# Nanobody mutants against cytochrome c from Pseudomonadota

Target, cytochrome c: MRATPTKPILALTLASLLGACAHPGRHEQEAAGFVPGLGEIMAQTATRHAKLWFAGQAQNWALAAYEVDELHEGIEDAGKYHPTHKDIRQPIPDLLAQYLDQPLAALDQAVKTKNQQAFIANYDKLTAACNACHQATEFGFNVVVRPSFNPFANQAF

Starting nanobody (both chains numbered sequentially): EVQLVESGGGQVETGGSLRLSCQASGSLSDFRYVAWFRQRPGKEREFVATIYIKSNSTTYGSSVKGRFTISRDNAKSTVYLQMNSLKPEDTAVYYCYAYRRGEGSWGQGTQVTVSS

All structures and binding outcomes here were computed by a structure prediction model, and none was measured experimentally.

## 1. Positions 59 and 99

Mutating binder threonine 59 to lysine and tyrosine 99 to aspartate gave far lower predicted affinity than the template (the best design so far, here the starting nanobody). Thr59 in CDR2 had rested against target Pro93 and Ala97. Tyr99 in CDR3 had hydrogen-bonded to target Asp69 and packed against His72 and Asp108. The mutant could not be placed reliably. A carboxylate near two target aspartates may have been repelled, although neither mutation was tested alone.

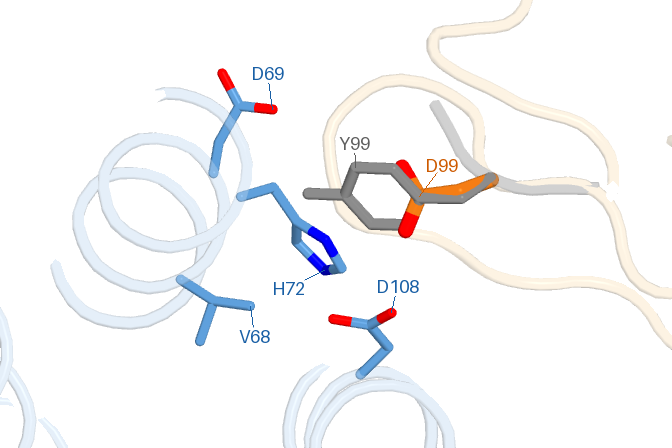
Tyrosine 99 to aspartate, overlaid on the template's pose near target Asp69, His72 and Asp108, with the old side chain gray, the new one orange and target residues blue. Throughout, dashed lines are the polar contacts of just the one model drawn; the description keeps to bonds found in a majority of the models.

## 2. Position 104

Changing glycine 104 to serine in CDR3 greatly improved predicted binding. The glycine had only grazed target Asp108, Gln109 and Lys112, whereas the serine formed a backbone hydrogen bond with Lys112. Serine is less flexible than glycine and may have held the loop in a shape suited to that bond. This mutant became the template.

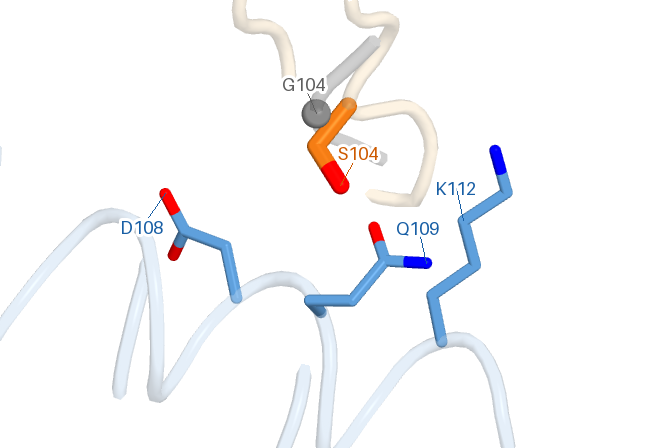
Glycine 104 to serine, with target Asp108, Gln109 and Lys112.

## 3. Positions 32 and 102

The mutant combining arginine 32 to lysine with glycine 102 to tyrosine was far inferior by the score. Arg32 in CDR1 had formed salt bridges with target Asp69 and Glu76 and packed against His72 and Glu73. Lysine kept His72 and Glu76, but bridged to Glu73 in place of Asp69. Tyr102 in CDR3 reached target Ala65 and Tyr66, where glycine had made no lasting contact. Elsewhere, binder Tyr60 and Ser62 lost backbone hydrogen bonds to target Asp94 and Gln98, and binder Lys65 lost its packing on Asp94, suggesting a loosened framework edge.

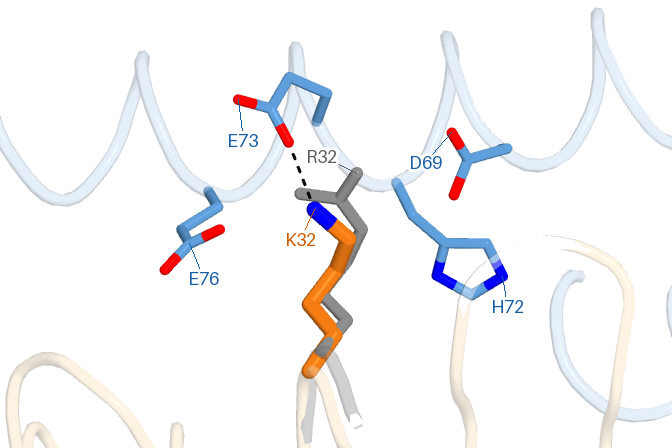
Arginine 32 to lysine, with target Asp69, His72, Glu73 and Glu76.

## 4. Positions 99 and 102

With tyrosine 99 to arginine and glycine 102 to tyrosine, predicted affinity was much lower. Tyr99's hydrogen bond and ring packing were removed, a bulky residue replaced the non-contacting glycine, and no dependable pose emerged. Arginine complements target Asp69 and Asp108 in charge, but may have fitted poorly in shape. The two effects could not be separated.

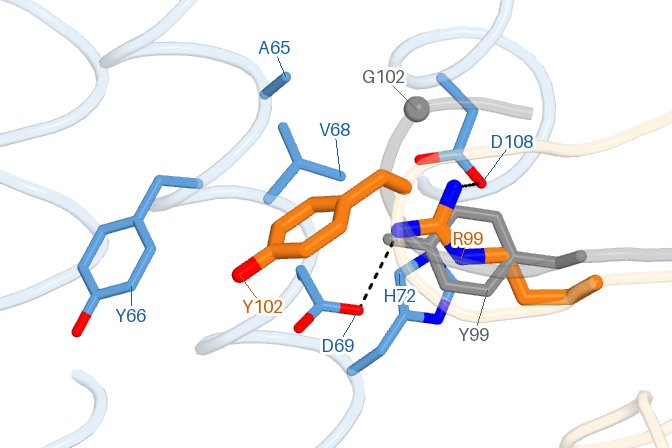
Tyrosine 99 to arginine and glycine 102 to tyrosine, with target Ala65, Tyr66, Asp69, His72 and Asp108.

## 5. Position 103

Shortening glutamate 103 to aspartate in CDR3 reduced predicted binding. The glutamate had no persistent target contact in the template, while the aspartate formed a salt bridge with target Lys112. This apparent gain did not explain the result, and the template kept Glu103.

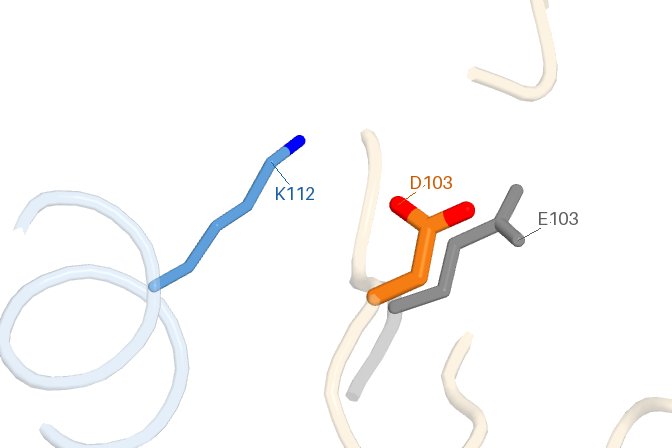
Glutamate 103 to aspartate, with target Lys112.

## 6. Positions 32 and 101

Mutation of arginine 32 to histidine and arginine 101 to isoleucine sharply reduced predicted binding. Arg101 in CDR3 had packed against target Tyr66 and Asp69 and, like binder Arg32, formed a salt bridge with Asp69. The mutant's placement was uncertain. Isoleucine is uncharged and histidine largely so, which probably left this acidic patch without its charge partners.

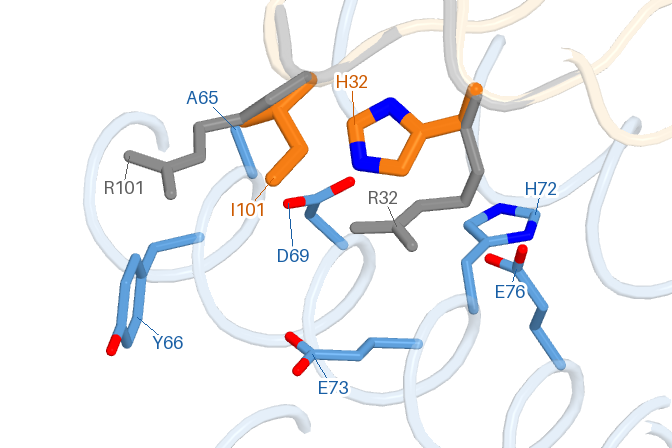
Arginine 32 to histidine and arginine 101 to isoleucine, overlaid on the template's pose near target Tyr66, Asp69, Glu73 and Glu76.

## 7. Position 33

Predicted affinity was far lower after mutation of tyrosine 33 to aspartate in CDR1. The tyrosine had packed against target His72, and no credible complex was obtained without it. Aspartate offered no ring for the histidine and added negative charge near an acidic surface, either of which could have contributed.

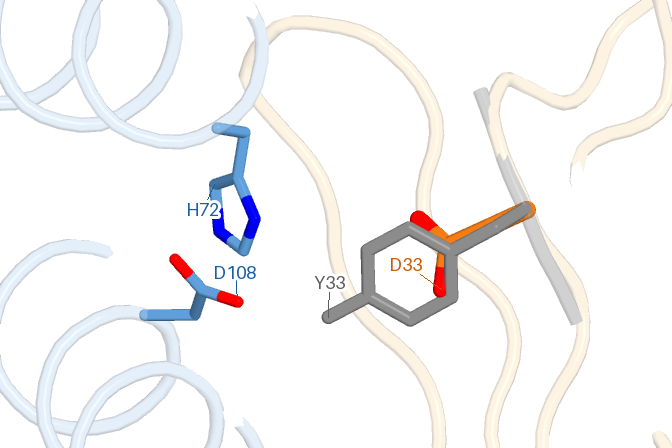
Tyrosine 33 to aspartate, overlaid on the template's pose near target His72 and Asp108.

## 8. Positions 33 and 101

Tyrosine 33 to threonine, together with arginine 101 to histidine, produced a mutant much inferior by the score. Thr33 no longer held contact with target His72. His101 packed against and hydrogen-bonded to target Asp69, but the salt bridge and the packing on Tyr66 were gone. The contacts of binder Tyr60, Ser62 and Lys65 lost in mutant 3 disappeared again. Both replacements were shorter, and limited reach may have weakened both sites.

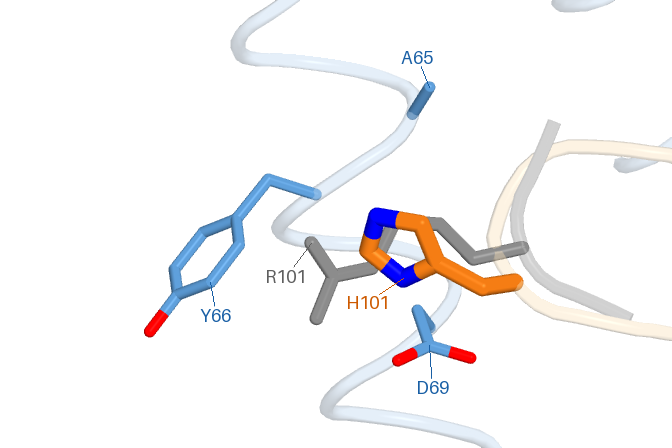
Arginine 101 to histidine, with target Ala65, Tyr66 and Asp69.

## 9. Position 50

Enlarging threonine 50 to tyrosine in CDR2 greatly reduced predicted binding. The threonine had hydrogen-bonded to target Asp101, against which binder framework residues Phe37 and Phe47 also packed. The model found no trustworthy pose. Tyrosine carries its hydroxyl much farther from the backbone, and its ring probably crowded this site.

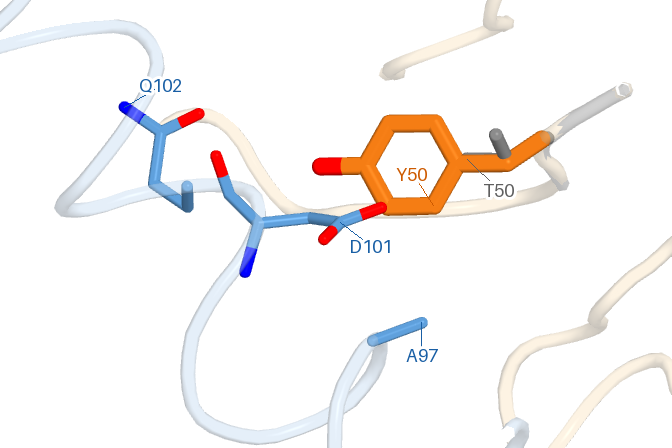
Threonine 50 to tyrosine, overlaid on the template's pose near target Ala97, Asp101 and Gln102.

## 10. Position 99

The single mutation of tyrosine 99 to phenylalanine gave much lower predicted affinity. Only the hydroxyl was removed, yet the binder could no longer be positioned with confidence. This suggested that the hydrogen bond to target Asp69 was important, and that a ring alone was insufficient beside target Asp69, His72 and Asp108.

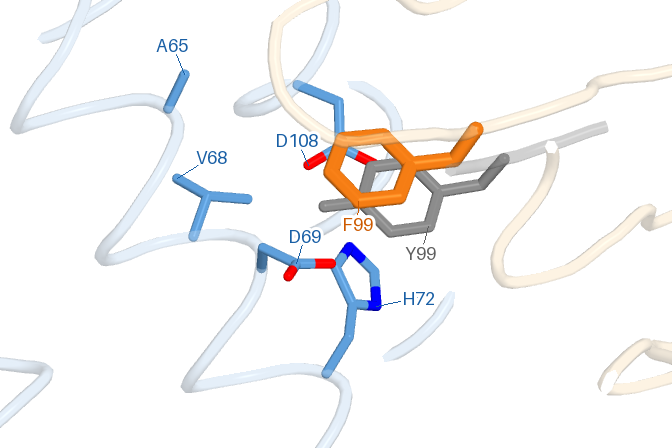
Tyrosine 99 to phenylalanine, with target Asp69, His72 and Asp108.

## 11. Positions 99 and 104

Predicted binding was greatly reduced by tyrosine 99 to arginine combined with serine 104 to asparagine. Arg99 formed salt bridges with target Asp69 and Asp108 and a hydrogen bond with His72. Asn104 kept the backbone bond to target Lys112 and packed against Asp108. Binder Tyr33 gained a hydrogen bond to target His72, and binder Arg101 a salt bridge with target Glu73.

However, binder Arg32 lost its packing on His72, and binder Tyr60 and Ser62 lost their backbone bonds to target Asp94 and Gln98. The new pairings may have come at the expense of the overall fit.

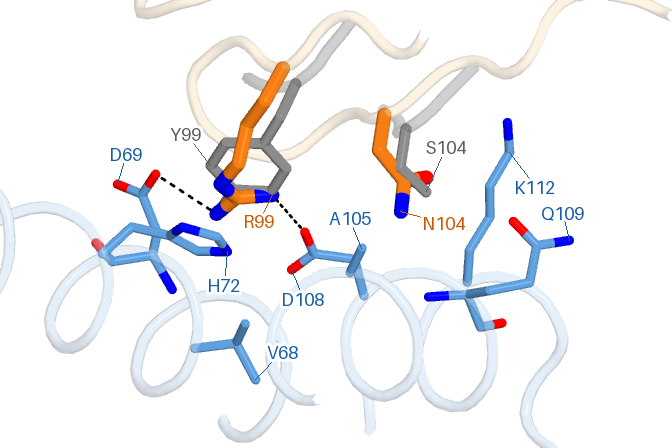
Tyrosine 99 to arginine and serine 104 to asparagine, with target Asp69, His72, Asp108 and Lys112.

## 12. Position 101

Changing arginine 101 to asparagine left the mutant far inferior by the score, and its pose was unresolved. A short, neutral amide could not reproduce the salt bridge with target Asp69 and was unlikely to reach Tyr66. As a lone mutation, it showed that the prediction depended on Arg101, presumably for both charge and length.

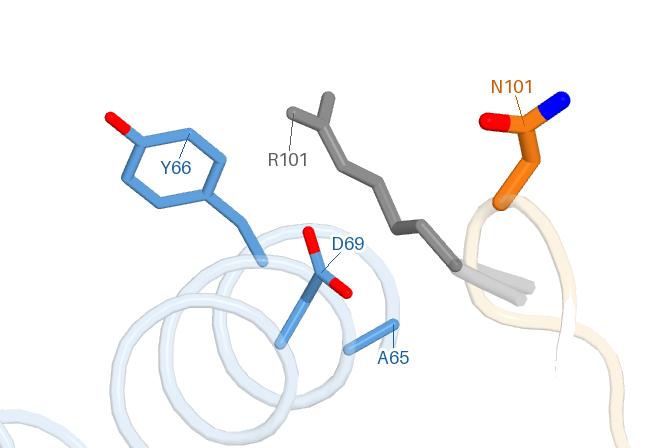
Arginine 101 to asparagine, overlaid on the template's pose near target Ala65, Tyr66 and Asp69.

## 13. Position 32

On its own, arginine 32 to lysine made predicted affinity far lower. No reliable pose resulted, although the positive charge was retained. Arginine's broad guanidinium group may have spanned target Asp69 and Glu76 in a way that lysine's single amino group could not, consistent with the missing Asp69 bridge in mutant 3.

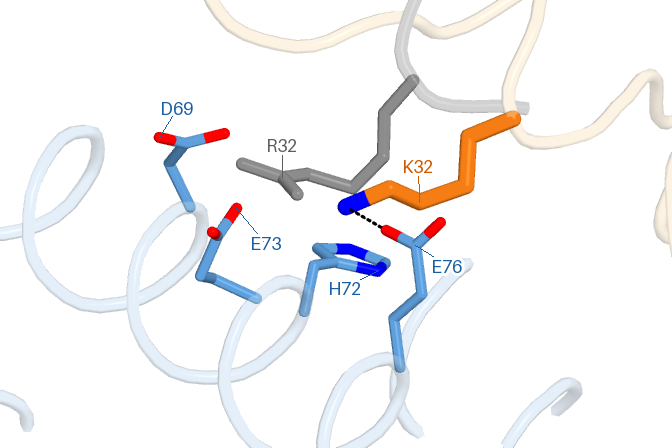
Arginine 32 to lysine, with target Asp69, His72, Glu73 and Glu76.

## 14. Positions 52 and 99

Mutating tyrosine 52 to lysine and tyrosine 99 to glutamate strongly reduced predicted binding. Tyr52 in CDR2 had packed against target Glu76, but the lysine paired with target Asp101 instead. Glu99 lost the tyrosine's contacts and sat close to the like-charged target Asp108. The binder shifted: its Tyr33 met target Ala105, its Arg32 gained a salt bridge with target Glu73, and its Phe37 left target Asp101 and Gln102. Repulsion and the new attraction may both have displaced it.

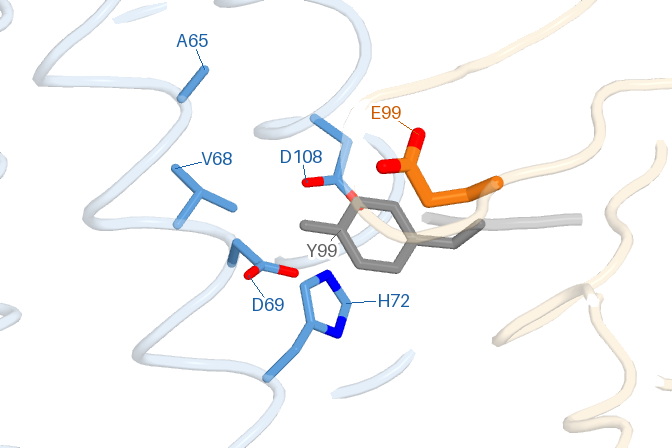
Tyrosine 99 to glutamate, with target Asp69, His72 and Asp108.

## 15. Positions 55 and 99

Serine 55 to threonine, paired with tyrosine 99 to phenylalanine, gave far lower predicted affinity. Ser55 in CDR2 had only brushed target Glu76, and the mutant had no well-defined pose. Phe99 alone had behaved the same way, so the missing hydroxyl could account for the result, and the effect of Thr55 remained unknown.

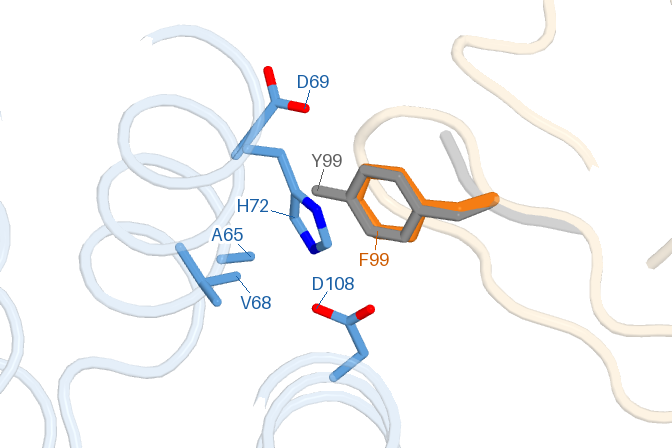
Tyrosine 99 to phenylalanine, overlaid on the template's pose near target Asp69, His72 and Asp108.

## 16. Positions 33 and 57

With tyrosine 33 to phenylalanine and serine 57 to leucine, predicted binding was improved. Phe33 preserved the packing against target His72, suggesting that the ring mattered more than the hydroxyl here. Leu57 in CDR2 packed against target Gly79 and Pro93, nonpolar surface that the serine had not steadily engaged. Binder Ser55 gained a hydrogen bond to target Glu76, and binder Tyr60 replaced Ser62 in the backbone bond to target Gln98. The added packing was a plausible cause, but neither mutation was isolated. Both were carried into the new template.

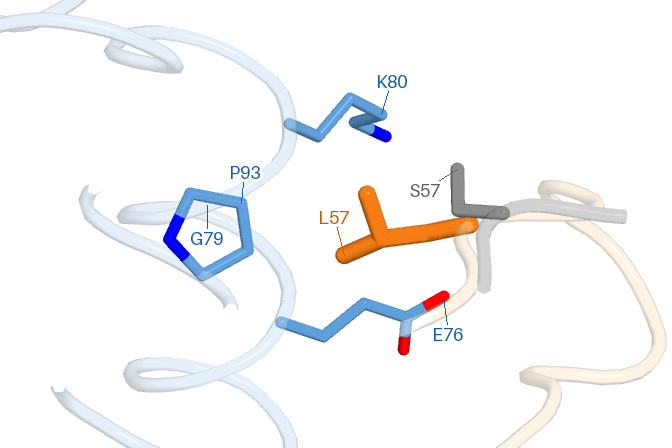
Serine 57 to leucine, with target Glu76, Gly79, Lys80 and Pro93.

## 17. Positions 97 and 101

The mutant carrying tyrosine 97 to phenylalanine and arginine 101 to tryptophan was far inferior by the score. Phe97 in CDR3 still packed against target Ala105, but lost the tyrosine's hydrogen bond and packing with Asp108. Trp101 lay against target Asp69 without the salt bridge or the Tyr66 contact. Two target aspartates thus lost polar partners, for which aromatic packing apparently did not compensate.

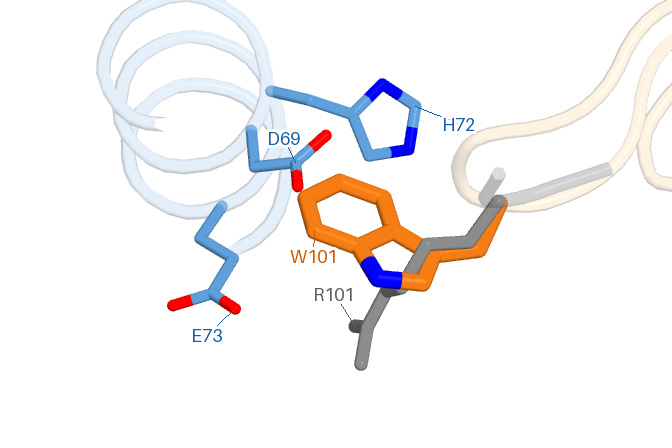
Arginine 101 to tryptophan, with the template overlaid on the mutant's pose near target Asp69, His72 and Glu73.

## 18. Position 52

Predicted affinity was much lower for tyrosine 52 to leucine. The tyrosine had packed against target Glu76, and the mutant yielded no convincing pose. A broad ring with a polar tip probably suited this charged helix surface better than a shorter, branched hydrocarbon. The template was retained.

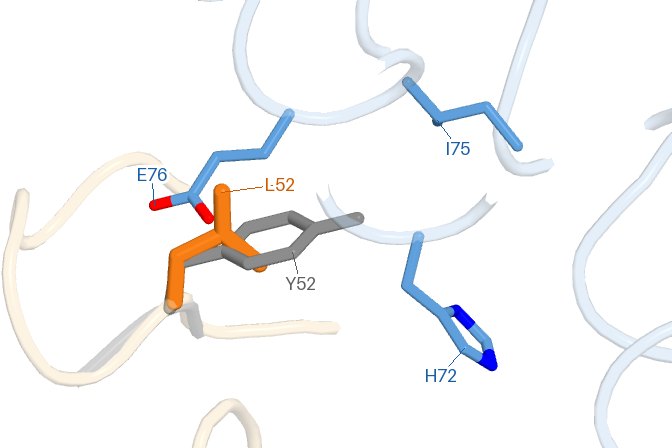
Tyrosine 52 to leucine, overlaid on the template's pose near target His72, Ile75 and Glu76.

## Final design and target preferences

Mutant 16 was the best design, with greatly improved predicted binding over the start and a confidently modelled interface. It carried glycine 104 to serine, tyrosine 33 to phenylalanine and serine 57 to leucine.

Final sequence: EVQLVESGGGQVETGGSLRLSCQASGSLSDFRFVAWFRQRPGKEREFVATIYIKSNLTTYGSSVKGRFTISRDNAKSTVYLQMNSLKPEDTAVYYCYAYRRGESSWGQGTQVTVSS

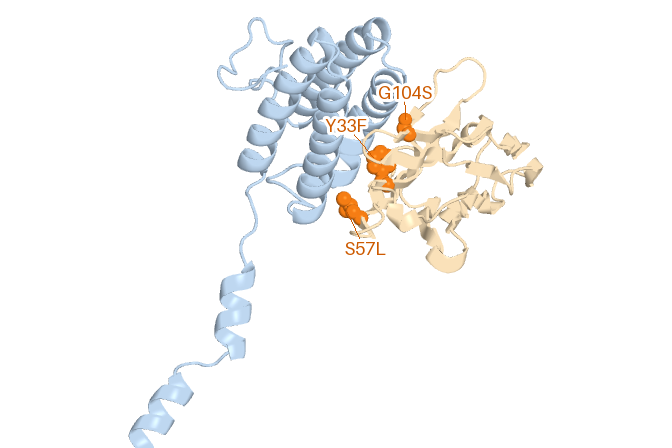
The final complex, with the target pale blue, the binder pale orange and the side chains that differ from the start as orange spheres.

The predictions favored arginines at binder positions 32 and 101 and tyrosine at 99 against the acidic helix bearing target Asp69 and Glu76. They also favored an aromatic ring at 33 against target His72, tyrosine at 52 against Glu76, and a small hydroxyl residue at 50 for Asp101. Serine was preferred to glycine at 104, beside target Lys112. Leucine at 57, against target Gly79 and Pro93, and tyrosine at 97, bonded to Asp108, were supported only by double mutants. Binder framework residues Phe37, Phe47, Tyr60, Lys65 and Trp106 contacted the target helix from Asp94 to Ala105, but were never varied.

The predictions disfavored acidic residues at binder positions 33 and 99, bulk at 50, and every tested replacement of Arg32, Tyr52, Tyr99 or Arg101, even conservative ones. Extra salt bridges did not guarantee higher predicted affinity, and the favored mutants added contacts while leaving these anchors intact.